Mutating a minibinder against a Clostridium cadaveris N-acetyltransferase

The target is a RimJ/RimL family protein N-acetyltransferase from Clostridium cadaveris: MELETNRLILRKFRENDINEAAEYLKDIEVMKYIEKPFTNKETKDFIRKYGINNIPLIYALYEKNERKVIGHIIFHSFDSSDTYELGWIIGREYWGKGYCIEISKAVIEYGFNKMNLKKIIAETVKENKNSVALIKKLGLIEEKCVNKDYNDELIVFSIKSPYEN

The starting design is a 91-residue minibinder: MDPTEEELRAIVERQVRRAPTEADRDALRRFFQQFIDAVLAGRPGGTIRIAVTSDRLAEQALRVMRGIREELRGEGWALLARWRLVIRRVD

This is the structural model for those sequences.
């Protein structure tokens, strides 16, 4: 998958992207709701396994004016071949610039129109208010059938394809 | 560096053994065998669907899933933590 927007290119990771990925993956504020910040070795192993080798689960988010990788998009099958999960990790200095909305709209359109996906999901914890707001702005709706009678930390949102497949 | 089968089983067992009864522990082991099998099969994420006969068992299953996610994230296995649990109550 390779996509281009006004300011961004979403593409497969390359070996020489790893150092730029390390900058945001080691940032404790970036990783606050995700996992323990990565060491340089963990970044290399992660990007190689999930971004370079085999079928990618993550894609490099390249900013054309900065001429660098500023984050990545998580985009992979979830439950079935026609349902994908969408996620984001963006370097802290690039927050609040509309980058995630810009690229996520392109990914969602590609998923429904070119990949014939039937559904795209996103998940977050309720405490990550910025992520919740972003997911809703993209038009995803909280799934009503998920564990509402129990204390679950995870909120799952989805959007169904507007196209007949 | 994905977890081995032994590491996955250990993670699940550490969470399961905190349940109060052997019947609950046995049920939780069966539920989370689905997780172990899916990860070993290379699935990047998904839904684990379970049916429970009590609210107590539902709450224990959610606690186990939270604990598994926390351990996986603490070890740098975040993509393997992209599993959700969907619970149906049965009588």
């Amino acid at each position: 998958m390779e996509l281009e927007t006004n300011r961004l290119i979403l593409r497969k990771f390359r070996e020489n992207d790893i150092n730029e990925a390390a900058e945001y993956l080691k940032d404790i504020e970036v990783m606050k709701y995700i996992e323990k910040p990565f060491t340089n070795k963990e970044t290399k192993d992660f990007i190689r396994k999930y971004g370079i080798n085999n079928i990618p689960l993550i894609y490099a988010l390249y900013e054309k004016n900065e001429r660098k990788v500023i984050g990545h998009i998580i985009f992979h099958s979830f439950d079935s071949s026609d349902t994908y999960e969408l996620g984001w990790i963006i370097g802290r200095e690039y927050w609040g610039k509309g980058y995630c909305i810009e690229i996520s709209k392109a990914v969602i359109e590609y998923g429904f129109n070119k990949m014939n996906l039937k559904k795209i999901i996103a998940e977050t914890v309720k405490e990550n208010k910025n992520s919740v707001a972003l997911i809703k702005k993209l038009g995803l709706i909280e799934e009503k059938c998920v564990n509402k009678d129990y204390n679950d930390e995870l909120i799952v949102f989805s959007i169904k394809s507007p196209y007949e497949n | 560096m994905d977890p081995t089968e032994e590491e996955l089983r250990a993670i699940v067992e550490r969470q399961v053994r905190r349940a109060p009864t052997e019947a609950d522990r046995d049920a939780l082991r069966r539920f989370f065998q689905q997780f172990i099998d899916a990860v070993l099969a290379g699935r990047p994420g998904g839904t684990i669907r379970i049916a429970v006969t009590s609210d107590r068992l539902a709450e224990q299953a959610l606690r186990v899933m939270r604990g598994i996610r926390e351990e996986l994230r603490g070890e740098g296995w975040a993509l393997l933590a992209r599993w959700r649990l969907v619970i149906r109550r049965v009588d």

The site on the target combines a largely aromatic patch (F46, Y50, I74), acidic strand residues (E85, E123) and several loops, which carry E35, D79 and the stretch from N147 to L154. All structures and binding outcomes here are computed, and none has been measured. Each candidate is compared with the reference, the best design up to that point, which is initially the starting design.

1. P44G+L62V+R69Q+R82L alters binder residues that pack on target L57 and H76 (P44), Y150 and D152 (L62), L154 (R69), and I74 and E85 (R82, which forms a salt bridge with E85). The computed effect on binding is strongly negative, and no reliable bound structure emerges. Removing the charge that pairs with target E85 is a plausible cause, though the other mutations may contribute.

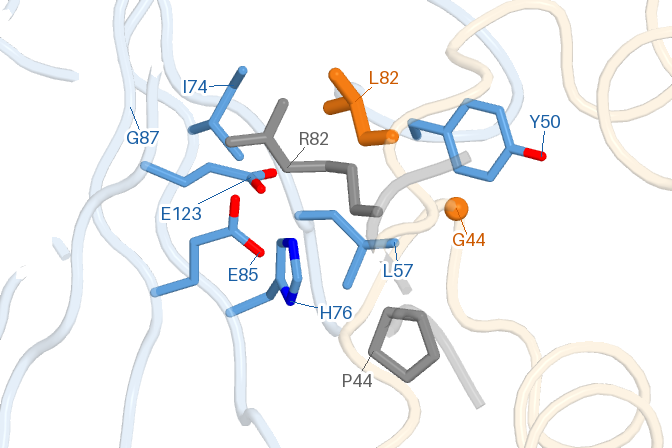
R82L and P44G near target L57, I74, H76 and E85, with old side chains gray, new ones orange and target residues blue. Only one of the repeated predictions is pictured each time, with dashes for its possible hydrogen bonds; the text counts only contacts that most of the models share.

2. In G46A+R49E+L62F+L85H, binder G46 and R49 graze target D79, L62 packs on target Y150 and D152, and the L85 backbone hydrogen-bonds to target N147. Predicted binding drops steeply, leaving the binder's position uncertain. Glutamate may be repelled by target D79, or phenylalanine may not fit the leucine's space.

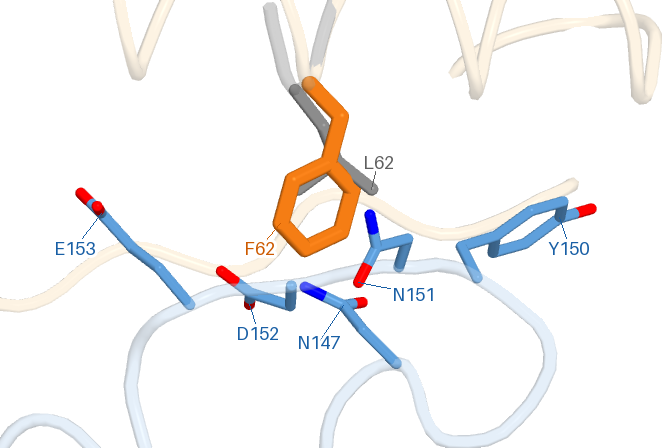
L62F, overlaid on the earlier design's pose, near target Y150 and D152.

3. G45N+D55M replaces a loop glycine lying lightly against target S77, F78 and D79, and an aspartate that packs on and hydrogen-bonds to target Y150. The modelled binder holds the target far less firmly and has no dependable placement. Methionine cannot reproduce the aspartate's hydrogen bond, and the loop may need glycine's backbone freedom.

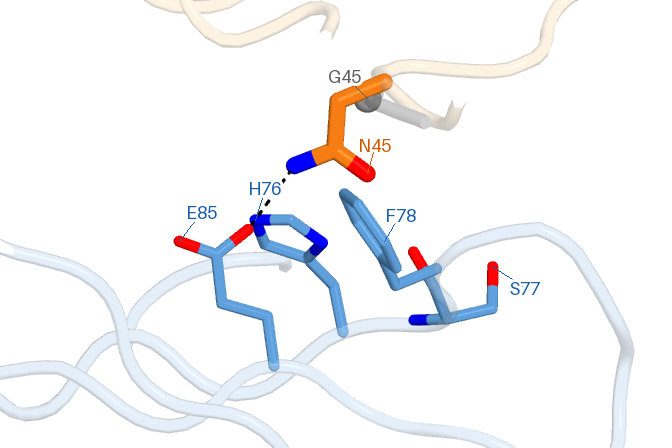
G45N near target H76, S77 and F78.

4. G45S+D55E+G76R+R89E revisits those two positions and also changes binder G76 and R89, which brush target E35 and Y150 respectively. Predicted binding worsens greatly, with no trustworthy complex. Serine is small and glutamate keeps the charge, so positions 45 and 55 may have strict geometric needs, but the accompanying mutations leave this open.

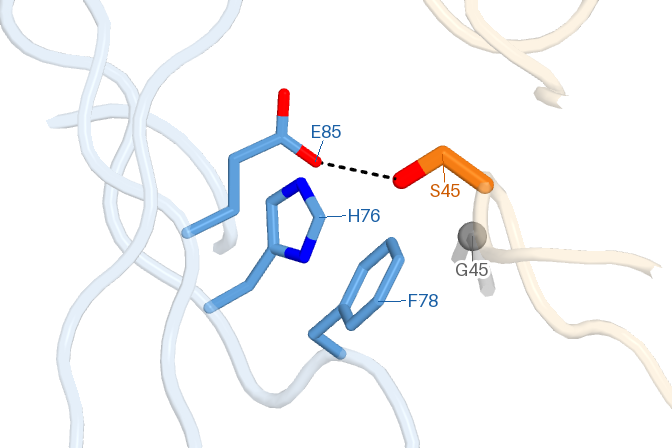
G45S near target H76, F78 and E85.

5. A58S+G76L changes the helix 3 alanine that packs on target Y150 and the loop glycine near target E35. The binder's computed hold is much weaker, and its contacts cannot be assigned. A hydroxyl may sit poorly against the tyrosine ring, or leucine may strain the loop.

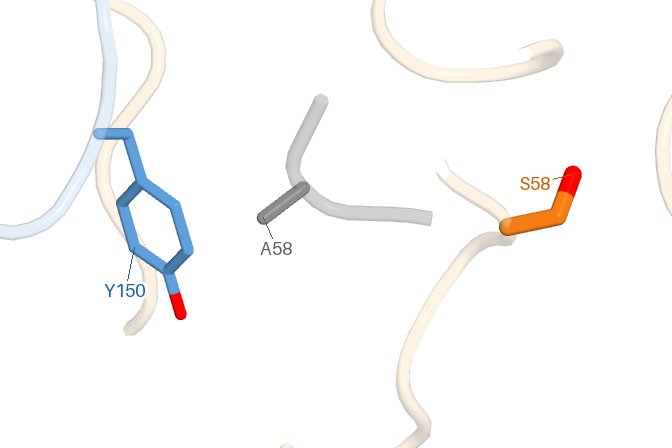
A58S, overlaid on the earlier design's pose, beside target Y150.

6. D55E+R69M mutates the hydrogen-bond partner of target Y150 and the arginine that packs on target L154. Relative to the reference, the pair is predicted to disfavor complex formation heavily, and no pose is convincing. Glutamate may overreach the tyrosine, while methionine gives up a positive charge near target D152 and E153.

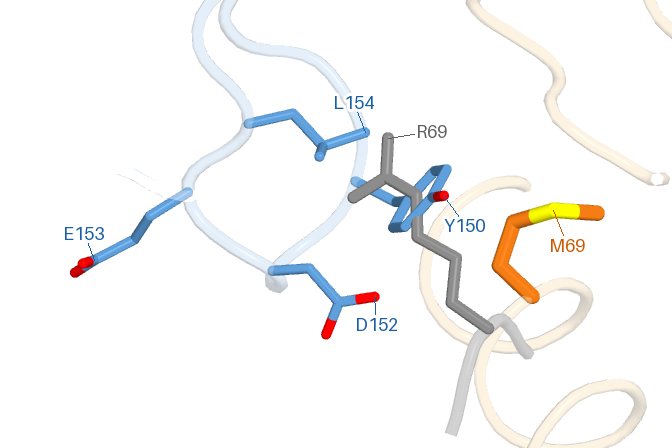
R69M near target D152, E153 and L154.

7. R73H+G76R concerns the binder residues around target E35, which R73 packs on and G76 only skims. The computed effect on binding is negative, and the complex is again uncertain. Histidine is shorter than arginine and mostly neutral, so it probably suits this acidic neighbor less well; a new arginine at 76 does not appear to compensate.

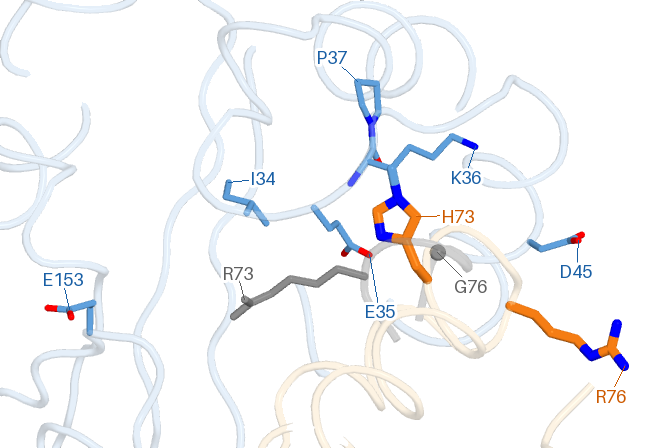
R73H and G76R near target I34, E35, K36 and E153.

8. G76A+L85H changes the glycine beside target E35 and the strand 2 leucine whose backbone bonds to target N147. Modelled binding falls sharply, without a well-defined complex. The earlier contacts do not explain this, since histidine can offer the same backbone bond, but the loop may resist even a methyl group at 76.

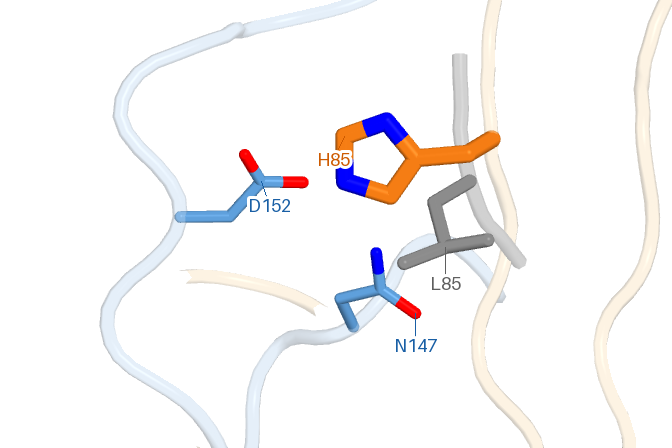
L85H, overlaid on the earlier design's pose, near target N147 and D152.

9. L62A+R66L+R69Y+L85V alters helix 3 residues that pack on target Y150 and D152 (L62), E153 (R66) and L154 (R69), along with the backbone partner of target N147. The binder is predicted to hold the target far less firmly, with no clear placement. The helix face loses both leucine bulk and positive charge opposite an acidic loop, and either could matter.

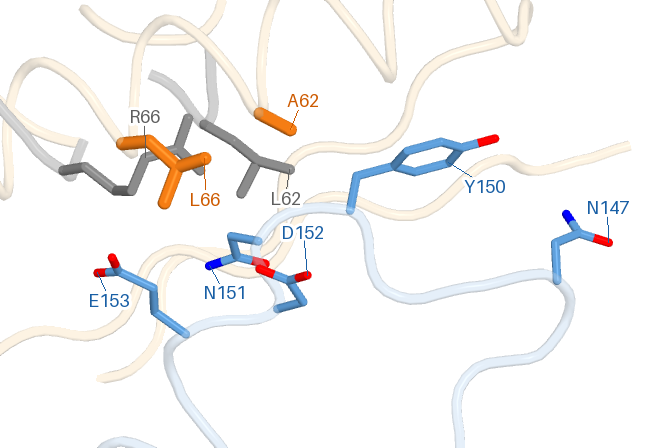
L62A and R66L near target Y150, N151, D152 and E153.

10. R73Q+I87R replaces the arginine resting on target E35 and an isoleucine that packs on target N147 and Y150 while bonding to N147 through its backbone. Computed binding deteriorates severely, and the pose is unreliable. The pair plausibly removes a useful charge at 73 and puts an unsuitable one on the packing surface at 87.

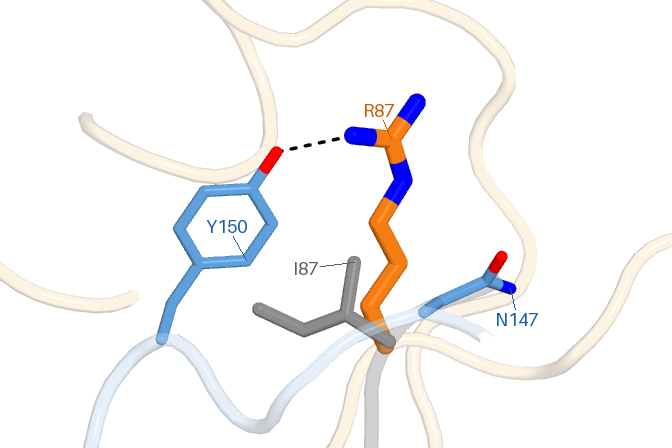
I87R near target N147 and Y150.

11. R69A+G76R truncates the side chain on target L154 and enlarges the glycine near target E35. The predicted hold is far weaker, with no credible bound arrangement. Every replacement so far at 69 or 76 accompanies a loss, suggesting a preference for arginine and glycine respectively, although neither is tested alone.

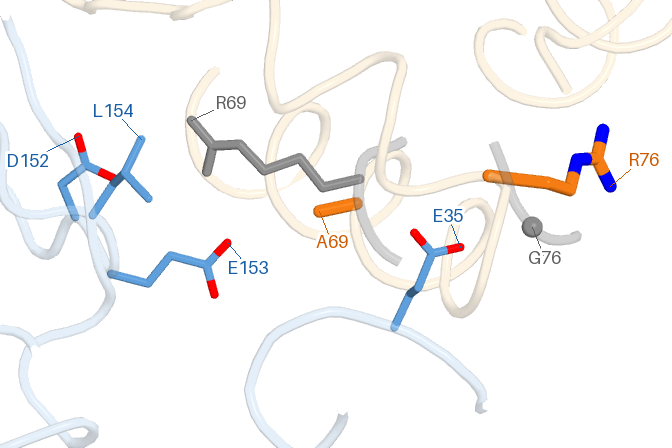
R69A and G76R, overlaid on the earlier design's pose, near target E35, D152, E153 and L154.

12. D2E+A78G changes an aspartate that forms a salt bridge with target K49 and a hydrogen bond to target Y50, and a helix 4 alanine that packs on target E35. The pair is predicted to favor complex formation, and this candidate becomes the reference. E2 keeps the salt bridge but not the hydrogen bond, and the G78 backbone bonds to target E35. Backbone-to-backbone hydrogen bonds also appear from binder G45 to target D79 and from binder R73 to target K36. Removing the methyl group may let the backbones approach, though the credit cannot be divided between the mutations.

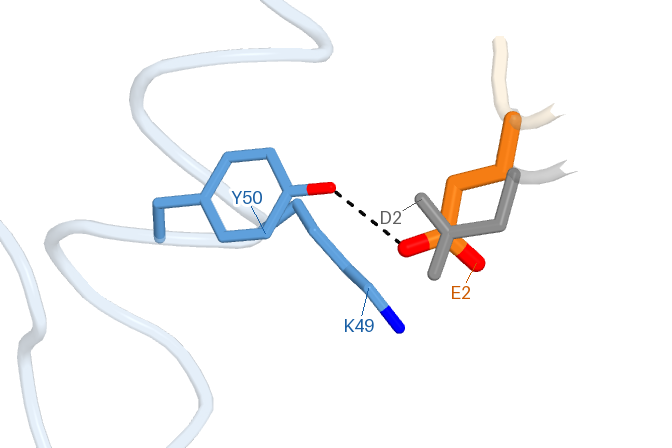
D2E near target K49 and Y50.

13. A58M+G74Y enlarges the alanine on target Y150 and a helix 3 glycine in slight contact with target K36. The computed effect on binding is strongly negative, and no pose can be trusted. Crowding is a likely reason: neither serine nor methionine at 58 appears in an improved candidate, and tyrosine could obstruct the nearby backbone bond to target K36.

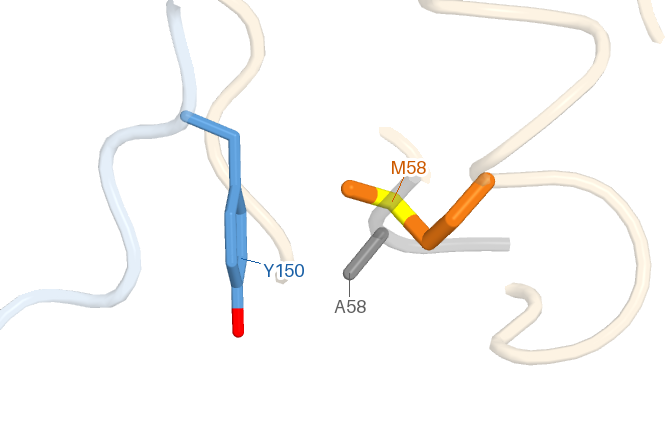
A58M beside target Y150.

14. In R43E+E59R+V64A+L85Y, binder R43 now only grazes target D79, E59 packs on target Y150, V64 has no lasting target contact, and L85 bonds through its backbone to target N147. Predicted binding rises, and all four mutations enter the reference. None of the new residues touches the target consistently. Elsewhere, binder R69 gains a salt bridge with target D152, and R82 packs and pairs with target E123. Packing is lost from binder D55, L62 and R66 to target Y150, D152 and E153 respectively. The benefit seems indirect, perhaps a shift that improves the arginines' charge pairing.

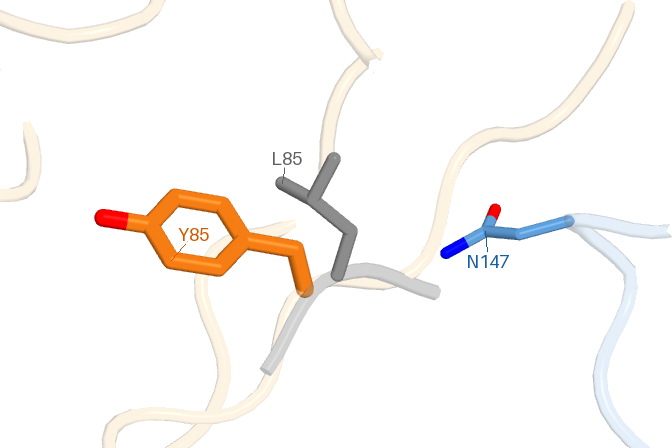
L85Y near target N147.

15. G45F+R66K+R82Q+R84G changes binder G45, backbone-bonded to target D79; R66, bonded to the backbone of target N151; R82, salt-bridged to target E85 and E123; and R84, which pairs with target E143 and packs on F78 and V156. The modelled binder holds the target much less firmly and lacks a reliable pose. Neither glutamine nor glycine can form salt bridges, and a third substitute for G45 again accompanies a loss.

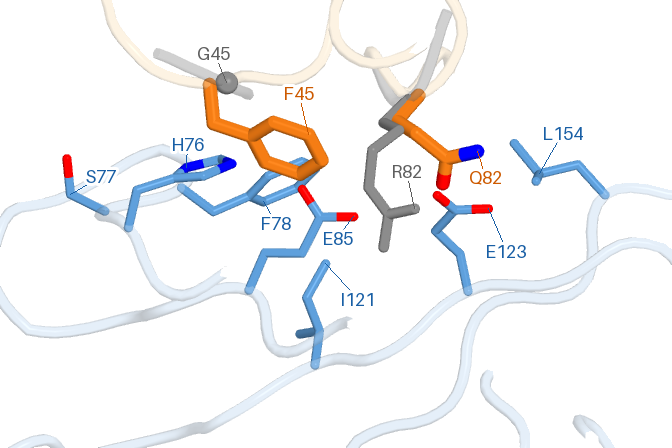
R82Q and G45F, overlaid on the earlier design's pose, near target H76, F78, E85 and E123.

16. R82K+I87K puts lysine in place of the arginine between target E85 and E123 and of the isoleucine, now only lightly touching target N147. Computed binding worsens greatly, leaving the contacts undefined. Charge alone may not suffice at 82, where arginine's broad guanidinium group can span both carboxylates. Alternatively, position 87 may reject lysine, as it may arginine.

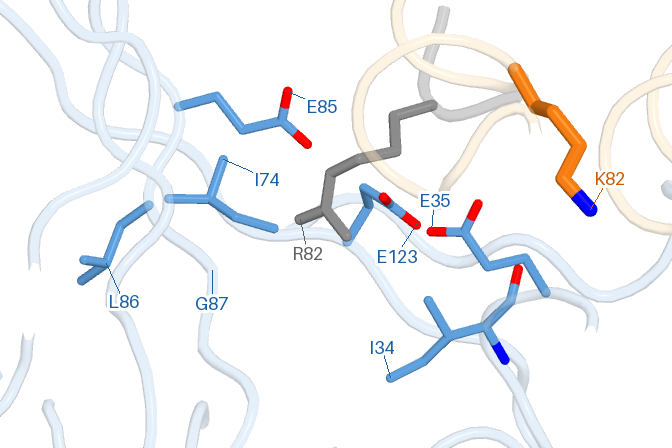
R82K, overlaid on the earlier design's pose, near target I74, E85 and E123.

17. R66Q+Y85L replaces the arginine bonded to the backbone of target N151 and restores leucine where tyrosine makes no lasting contact. The predicted hold is stronger, and both mutations pass into the reference. Q66 just brushes target E153, and L85 target D152. Binder L62 regains its packing on target D152, and M1 now packs on target D45 and F46. The gain may come from this packing elsewhere; the arginine at 66 appears dispensable.

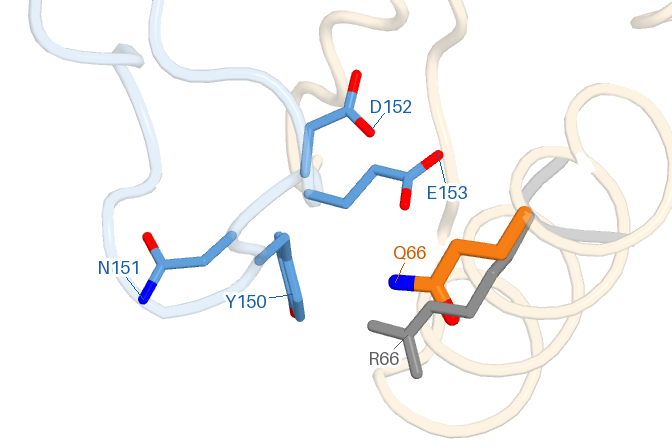
R66Q near target N151, D152 and E153.

18. L79F+W83I changes the helix 4 leucine that packs on target F46, Y50 and I74, and a loop tryptophan that skims target L154. The pair is predicted to disfavor complex formation strongly. F79 keeps the leucine's partners and adds target L57 and I58, while I83 has no consistent contact. Binder R82 gains a hydrogen bond to target H76, and the L85 backbone one to target N147. However, the G45 backbone bond to target D79 disappears, as does packing of M1 on target F46 and R82 on target E85. The larger ring may displace its neighbors, or losing tryptophan may unsettle the binder itself.

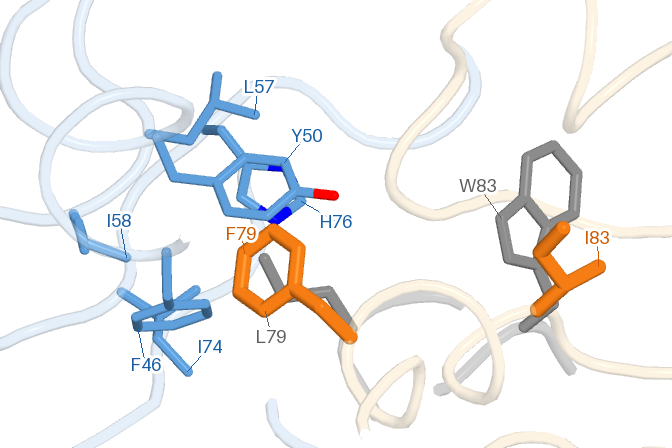
L79F and W83I with target F46, Y50, L57, I58 and I74.

Candidate 17 is the best overall, with a confidently modelled interface and much stronger predicted binding than the start. It carries D2E+R43E+E59R+V64A+R66Q+A78G: MEPTEEELRAIVERQVRRAPTEADRDALRRFFQQFIDAVLAGEPGGTIRIAVTSDRLARQALRAMQGIREELRGEGWGLLARWRLVIRRVD

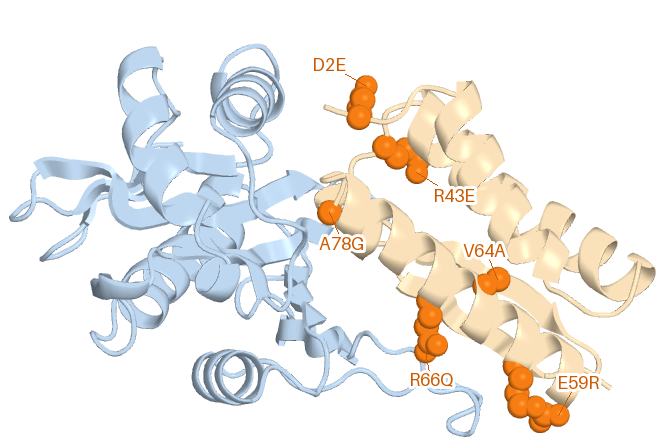
The whole final complex, with the target pale blue, the binder pale orange and side chains that differ from the start as orange spheres.

Although no mutation is tested alone, the predictions favor a binder that meets this target's acidic residues with arginines: R82 for target E85 and E123, R84 for E143, R69 for D152 and E153, and R73 for E153. An acidic residue at binder position 2 pairs with target K49.

They also favor modestly sized packing residues: L79 on target F46, Y50 and I74, M1 on F38 and F46, and P44 on L57 and H76. Binder A58, L62 and I87 surround target Y150, with D55 supplying a hydrogen bond. Backbone bonds complete the interface, joining binder G45 and T47 to target D79, R73 to K36, W77 and G78 to E35, and I87 to N147. Glycine is favored at 45, 76 and 78.

On this evidence, a design should avoid shortening or neutralizing the salt-bridging arginines, adding side chains at 45 or 76, enlarging 58, 62 or 79, and placing a positive charge at 87.